# Side-chain swaps in a minibinder against an SMI1/KNR4 family protein

The target is a bacterial protein of the SMI1/KNR4 family, or possibly one domain of it.

Target sequence: MPFPVDPDRIDTAERSLAFRFPPAWRRALQQRNGGEFVLNGEDWSIHPVWDDSDRKRAGRTANHVARETEQARKWHGFPAAAIALANNGHGDLLIVLPGSSSVCRWDHEEALIEEQGDLDPLTLADNDTDD

Its binding site spans strands, loops and helices. It includes acidic residues such as Glu36, Asp43, Glu68 and Glu109, the aromatic Trp75, and a loop running from Asn88 to Asp92. The binder was a helical miniprotein of 91 residues.

Starting binder sequence: SRERRERRRRMRQLKEAERRVAELSEELDDGVEPEEIAVRVYEAVGEYVEDERDARRTFYWLAMRYFGMPLDEAKEYYERVYRRYGFRPRR

In silico complex, binder last:
Amino acid sequence: MPFPVDPDRIDTAERSLAFRFPPAWRRALQQRNGGEFVLNGEDWSIHPVWDDSDRKRAGRTANHVARETEQARKWHGFPAAAIALANNGHGDLLIVLPGSSSVCRWDHEEALIEEQGDLDPLTLADNDTDD
Amino acid sequence: SRERRERRRRMRQLKEAERRVAELSEELDDGVEPEEIAVRVYEAVGEYVEDERDARRTFYWLAMRYFGMPLDEAKEYYERVYRRYGFRPRR
């Protein structure tokens, strides 16, 4: 289970990306810096913010959002200004574009963008519990 | 639910495939030919990923991410390797 993170670390990530996270996303990161959630029937693995406050946190946040966004920007057809918030394990990304509060699904095979809607706290709080 | 369990199993398979391809990228010498890279990535992905569509899409992604193979080339090599070896679901 991911750890909470100091808001200063989120601020640092935002400055590095020249971007402000959607408010629901920022709150979720602060409470648990990473983890998984379900959106529109699909599991997403959250890219955390970098946290090197100790060795365990540095290891758990090595796939941080700034690094993953930098990597994604090398992919053909990835929108240059997009921030990669999460991945689905197939190479597709949950992205946010400048000036938008809603998130999009970016399909790495076709470079297609599908709007997914605004994030809300209940969706981001979803636990991986069997029914 | 069954759908949640299947999604989690699928995610686990994909993460295992990525881990193996990342290891492969550290093991192979810089001079390895693109077709051999494709065979190795294909084999690694097929070892962990049961669904053919998932395996194909994962191959494209991991060939680009870890070996710098452009998408058009990855698609072309995938088709060559697929025709030669066929898809073999993991255990």
């Amino acid at each position: 289970m991911p750890f909470p993170v100091d808001p200063d670390r989120i601020d640092t990530a935002e400055r590095s990306l020249a971007f402000r996270f959607p408010p629901a996303w920022r709150r979720a990161l602060q409470q648990r810096n990473g983890g998984e959630f379900v959106l529109n029937g699909e599991d997403w693995s959250i890219h955390p913010v970098w946290d090197d406050s100790d060795r365990k946190r540095a290891g758990r946040t090595a796939n941080h959002v700034a690094r993953e966004t930098e990597q994604a920007r090398k992919w053909h057809g990835f929108p240059a200004a997009a921030i990669a918030l999460a991945n689905n394990g197939h190479g597709d990304l949950l992205i946010v574009l400048p000036g938008s509060s809603s998130v999009c699904r970016w399909d790495h095979e076709e470079a297609l963008i599908e709007e997914q809607g605004d994030l809300d706290p209940l969706t981001l709080a979803d636990n991986d519990t069997d029914d | 639910s069954r759908e949640r369990r299947e999604r989690r199993r699928r995610m686990r398979q994909l993460k295992e495939a990525e881990r193996r391809v990342a290891e492969l990228s550290e093991e192979l010498d810089d001079g390895v030919e693109p077709e051999e890279i494709a065979v190795r990535v294909y084999e690694a992905v097929g070892e962990y990923v049961e669904d053919e569509r998932d395996a194909r899409r994962t191959f494209y992604w991991l060939a680009m991410r870890y070996f710098g193979m452009p998408l058009d080339e990855a698609k072309e090599y995938y088709e060559r390797v697929y025709r030669r070896y066929g898809f073999r679901p993991r255990r």

All structures and binding effects described here were computed, not measured. Each variant made one swap in the working design, the best so far, and was compared with it.

## K15L

Replacing the binder's Lys15 with leucine was predicted to weaken binding. From helix 1, the lysine had formed a salt bridge with the target's Glu36. The variant could not be docked with confidence, so the explanation is an inference: leucine offers neither charge nor hydrogen bonds to this polar surface. Lys15 stayed.

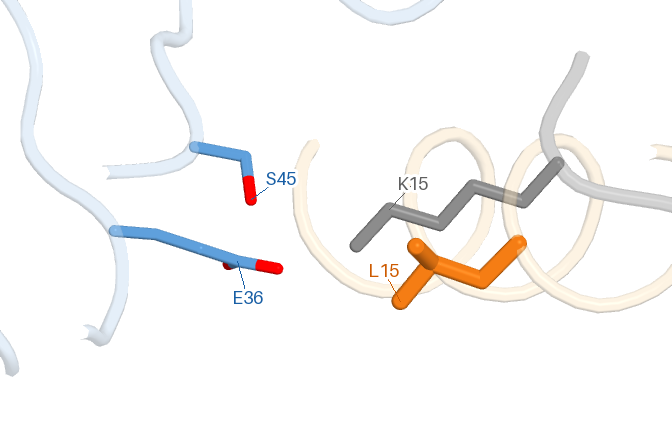
K15L beside the target's Glu36 and Ser45, with the old side chain in gray, the new one in orange and target residues in blue. Dashes in these pictures mark polar contacts in a single prediction; the text counts only contacts that most of the models share.

## T58V

The T58V swap in helix 3 was computed to be favorable and entered the working design. Thr58 had only grazed the target's His90, whereas valine packed against it, and the binder's Asp54 gained a hydrogen bond to the same histidine. Valine resembles threonine with a methyl in place of the hydroxyl, which probably made a better surface for the ring.

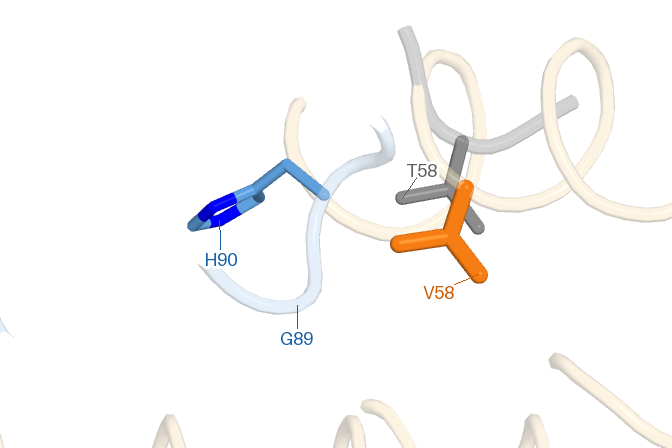
T58V with the target's Gly89 and His90.

## W61Y

Tyrosine in place of the binder's Trp61 was predicted to strengthen binding greatly, and it was carried forward. This helix 3 tryptophan had lain against the target's Trp75, Gly89, His90, Gly91 and His108, and tyrosine kept all but Gly89. Elsewhere, the binder's Arg4 reached the target's Asp130, and its Lys15 switched from Glu36 to Asn87. The smaller ring may have fitted more comfortably, although the contacts do not account for so large a gain.

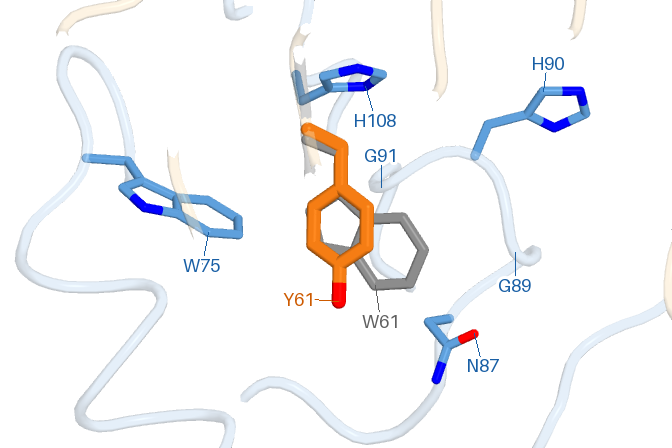
W61Y among the target's Trp75, Asn87, Gly89, His90, Gly91 and His108.

## L14I

With L14I in helix 1, predicted binding became much weaker, so leucine was retained. Leu14 had rested on the target's Gly89 and His90, but the isoleucine variant yielded no reliable model of the complex. Isoleucine is the same size but branches closer to the backbone, a shape that may sit poorly against this loop.

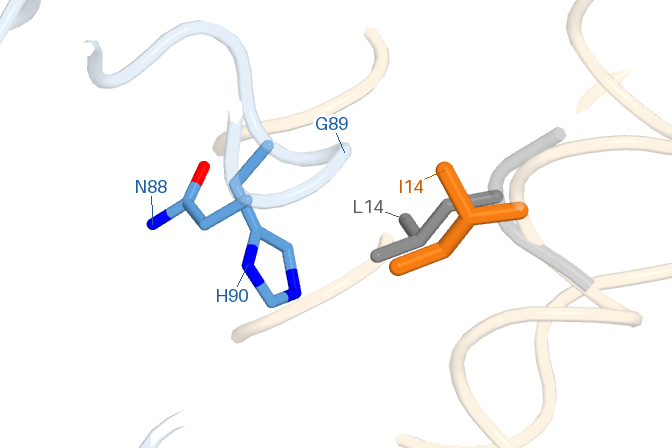
L14I next to the target's Asn88, Gly89 and His90.

## K75E

The charge reversal K75E in helix 4 was computed to be strongly unfavorable and was dropped. The binder's Lys75 had donated a hydrogen bond to the backbone of the target's Glu109. No dependable binding mode emerged for the variant. Glutamate cannot donate that bond, and it would probably be repelled by the acidic side chain of Glu109.

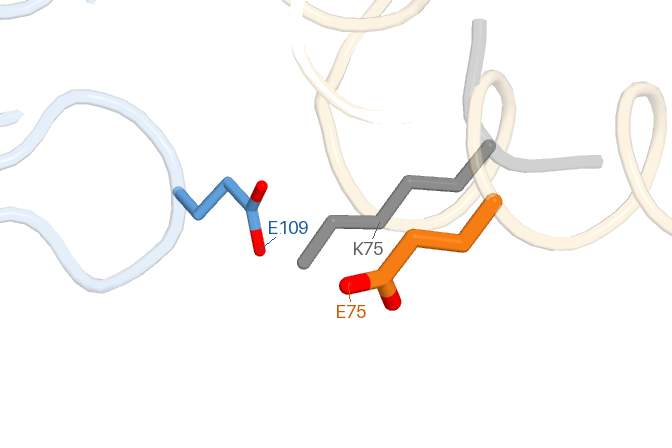
K75E near the target's Glu109.

## R57K

Exchanging the binder's Arg57 for lysine left predicted binding about the same. From helix 3, arginine had packed on the target's His90 and His108 and formed salt bridges with Asp92, Asp107 and Glu109. Lysine preserved these interactions, suggesting that either long, positive side chain could serve. The working design kept arginine.

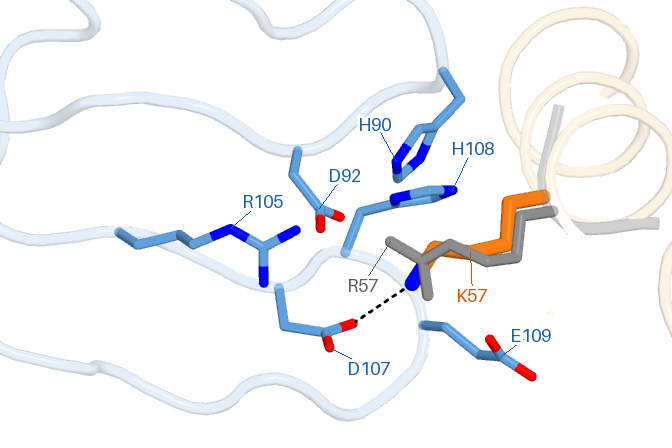
R57K with the target's His90, Asp92, Arg105, Asp107, His108 and Glu109.

## M11L

M11L, in helix 1, was computed to be roughly neutral and was not adopted. Met11 had packed on the target's Asp43 and Asn88, while leucine only brushed these residues and their neighbors. Its similar bulk and hydrophobicity may have compensated for the looser fit.

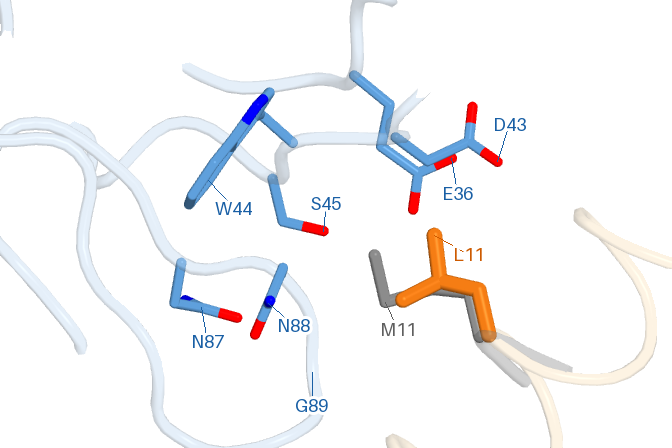
M11L facing the target's Glu36, Asp43, Trp44, Ser45 and Asn87 to Gly89.

## R5L

Predicted binding hardly changed with R5L, and arginine remained. Near the start of helix 1, the binder's Arg5 had made a salt bridge with the target's Asp131, whereas leucine found no lasting partner. An exposed ion pair near a chain end may add little, because water competes for both charges.

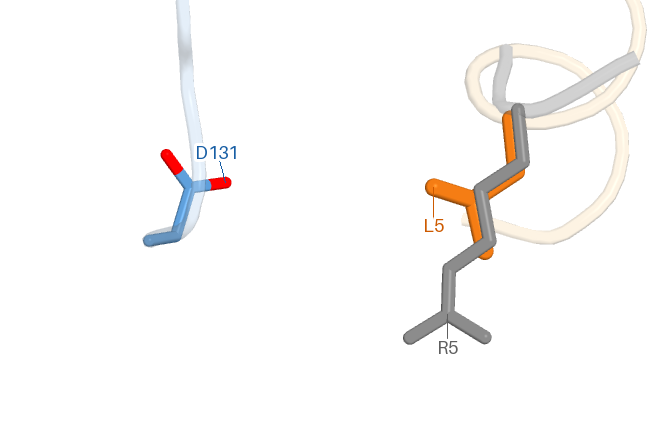
R5L beside the target's Asp131.

## M11A

Trimming the binder's Met11 to alanine was predicted to weaken binding, so the swap was discarded. Packing on the target's Asn88 vanished, and only a faint touch with Asp43 remained. Since leucine had been tolerated, the position seemed to need more bulk than a methyl group could supply.

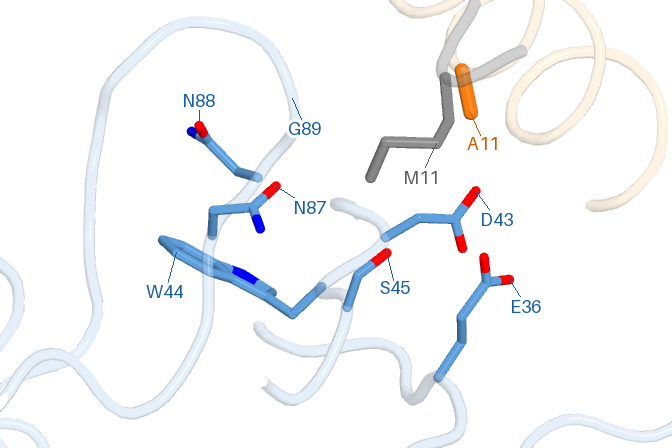
M11A facing the target's Glu36, Asp43, Trp44, Ser45 and Asn87 to Gly89.

## R57A

R57A was computed to be highly unfavorable, and Arg57 stayed. Alanine still touched the target's His90, and its backbone kept a hydrogen bond to His108, but the salt bridges with Asp92, Asp107 and Glu109 disappeared. Together with the lysine result, this pointed to a need for positive charge within the acidic cluster.

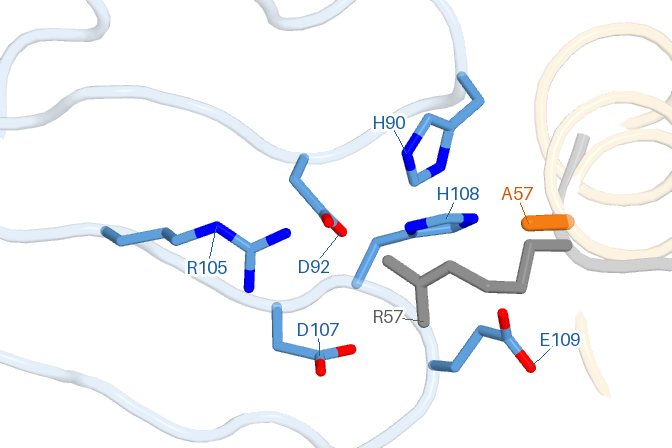
R57A with the target's His90, Asp92, Arg105, Asp107, His108 and Glu109.

## M64T

Threonine at the binder's position 64, in helix 3, was predicted to weaken binding and was set aside. Met64 had lightly touched the target's Trp75 and His108, while threonine packed on Trp75 alone. The binder's Arg56 also lost its salt bridge to Glu109, and Arg57 its bridge to Asp107. A short, branched residue that favors helices less may have disturbed these nearby pairings.

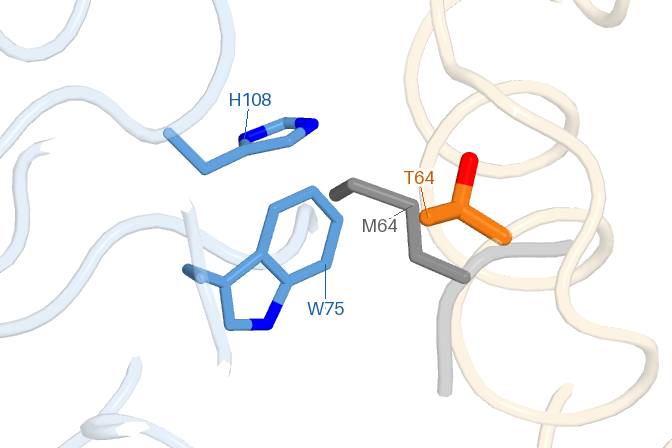
M64T beside the target's Trp75 and His108.

## V58P

A large drop in predicted binding followed V58P, so valine was kept. Valine's packing on the target's His90 gave way to glancing contact with Gly89 and His90, and the binder's Asp54 lost its hydrogen bond to that histidine. Proline lacks the backbone NH needed within a helix and probably distorted helix 3.

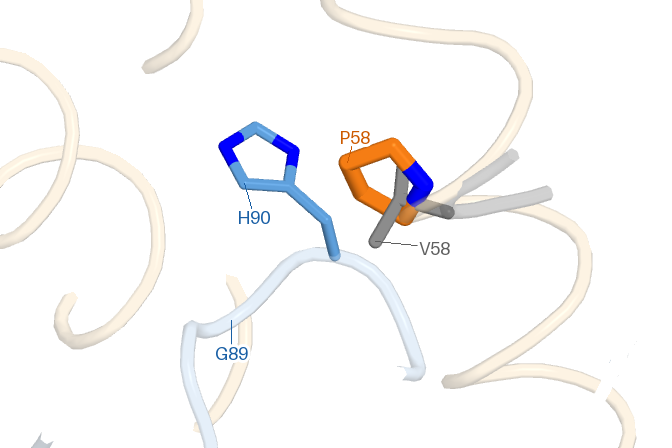
V58P with the target's Gly89 and His90.

## R57N

Changing the binder's Arg57 to asparagine was computed to be very unfavorable, and the swap was rejected. The resulting complex was too uncertain for its contacts to be read. Asparagine is short and uncharged, so polarity alone apparently could not replace the salt bridges to the target's Asp92, Asp107 and Glu109.

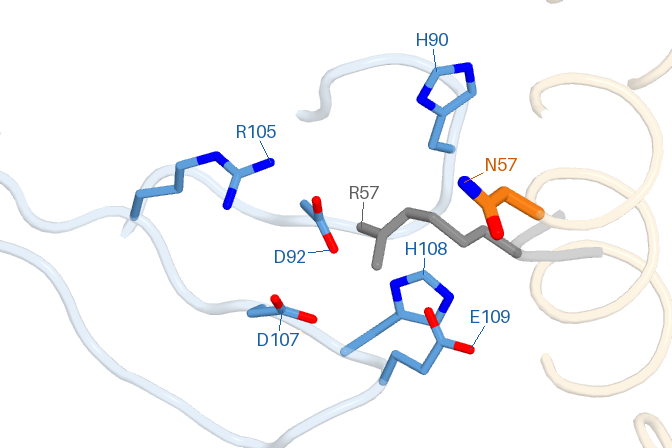
R57N with the target's His90, Asp92, Arg105, Asp107, His108 and Glu109.

## R7K

The R7K swap in helix 1 was predicted to weaken binding and was not kept. Arg7 had packed on the target's Asp43 and formed a salt bridge with it. Lysine instead hydrogen-bonded to the backbone of Gly41, while the binder's Arg4 took up Asp43. Charge alone seemed insufficient here, perhaps because arginine's flat guanidinium group engaged the aspartate better.

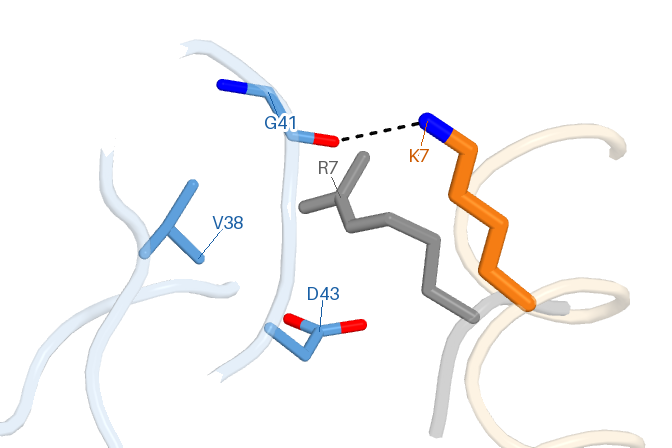
R7K near the target's Val38, Gly41 and Asp43.

## E18R

The charge reversal E18R in helix 1 was predicted to strengthen binding and joined the working design. Glu18 had had no consistent partner, but arginine packed on the target's Asn63 and formed a salt bridge with Glu68. The binder's Lys15 also returned from Asn87 to Glu36. The gain plausibly came from offering this acidic surface a long side chain of opposite charge.

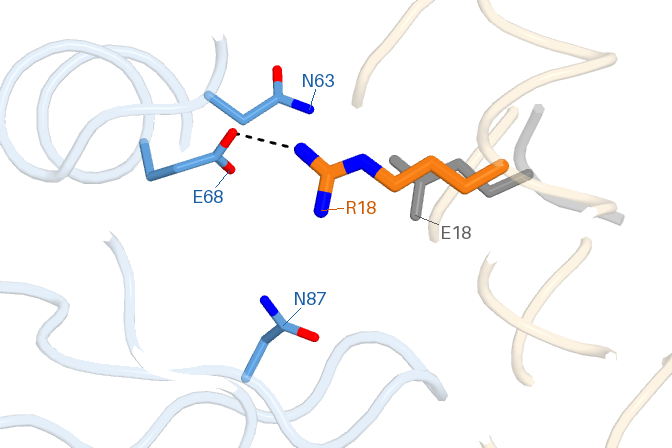
E18R with the target's Asn63, Glu68 and Asn87.

## M11F

Phenylalanine in place of the binder's Met11 was computed to be favorable and was carried forward. It retained packing on the target's Asp43 and Asn88 and extended it to Glu36, Trp44 and Ser45. The binder's Arg7 gained a salt bridge to Asp128, and Arg8 paired with Glu36 and Asp43. With alanine worse than methionine and leucine comparable, the result suggested that this surface rewarded a larger nonpolar side chain.

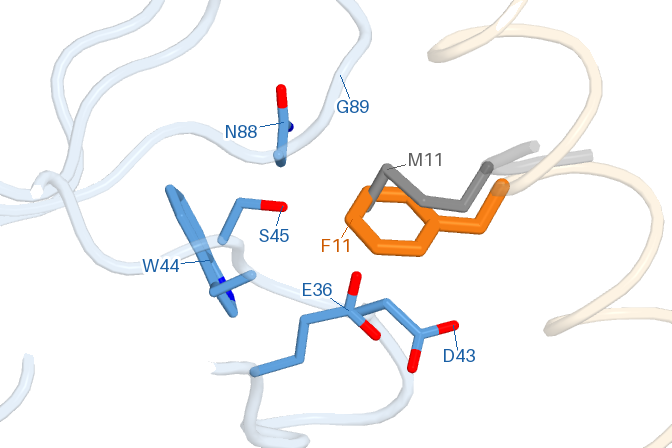
M11F facing the target's Glu36, Asp43, Trp44, Ser45, Asn88 and Gly89.

## Y85L

Y85L, in helix 4, made no appreciable difference to predicted binding, and tyrosine stayed. Neither side chain made sustained contact with the target, so the position probably had little direct role in recognition.

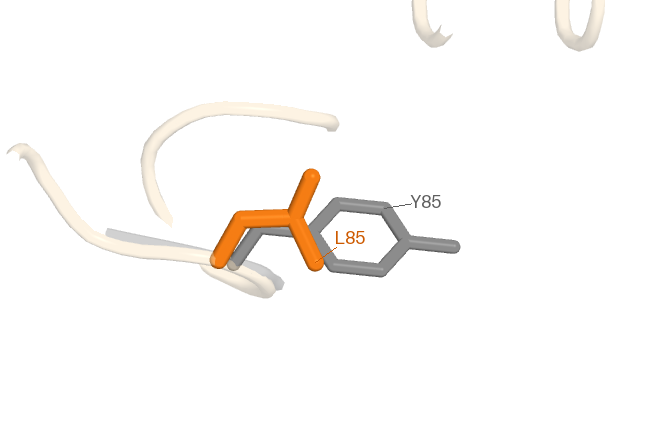
Y85L, with no target residue close enough to be drawn.

## The resulting design

The best design combined T58V, W61Y, E18R and M11F. It was predicted to bind far more strongly than the starting binder, and its interface was modelled with confidence.

Final binder sequence: SRERRERRRRFRQLKEARRRVAELSEELDDGVEPEEIAVRVYEAVGEYVEDERDARRVFYYLAMRYFGMPLDEAKEYYERVYRRYGFRPRR

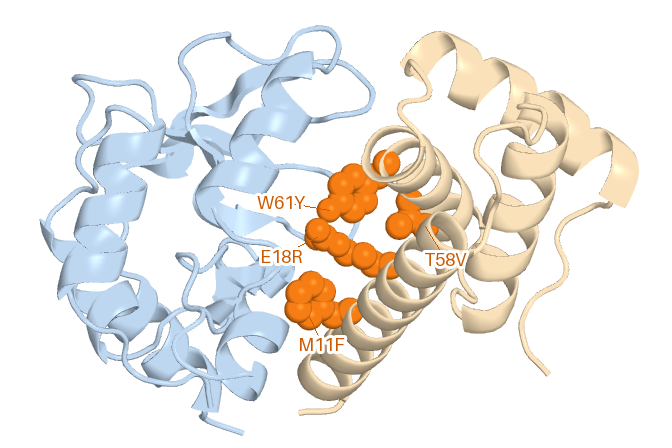
The whole final complex, with the target in pale blue, the binder in pale orange and side chains that differ from the start as orange spheres.

## What this target wants from a binder

The predictions favored positive side chains aimed at the target's acidic patches. Binder position 57 needed arginine or lysine to reach Asp92, Asp107 and Glu109. Arginine was preferred at position 7, against Asp43, and at 18, against Glu68. Lysine suited position 15 near Glu36 and position 75 near Glu109.

Among these charges, the models favored closely fitted packing. The binder's Phe11 covered the strand surface around Asp43, while Leu14 and Val58 lay by His90. Tyr61 sat against Trp75, His90 and Gly91, and Met64 against Trp75 and His108.

The computed results argued against a short, uncharged residue at 57, an acid at 75, leucine at 15, alanine at 11 and proline within helix 3. Even the conservative swaps L14I and R7K were unfavorable, as was threonine at 64. Positions 5 and 85 accepted leucine with little predicted effect.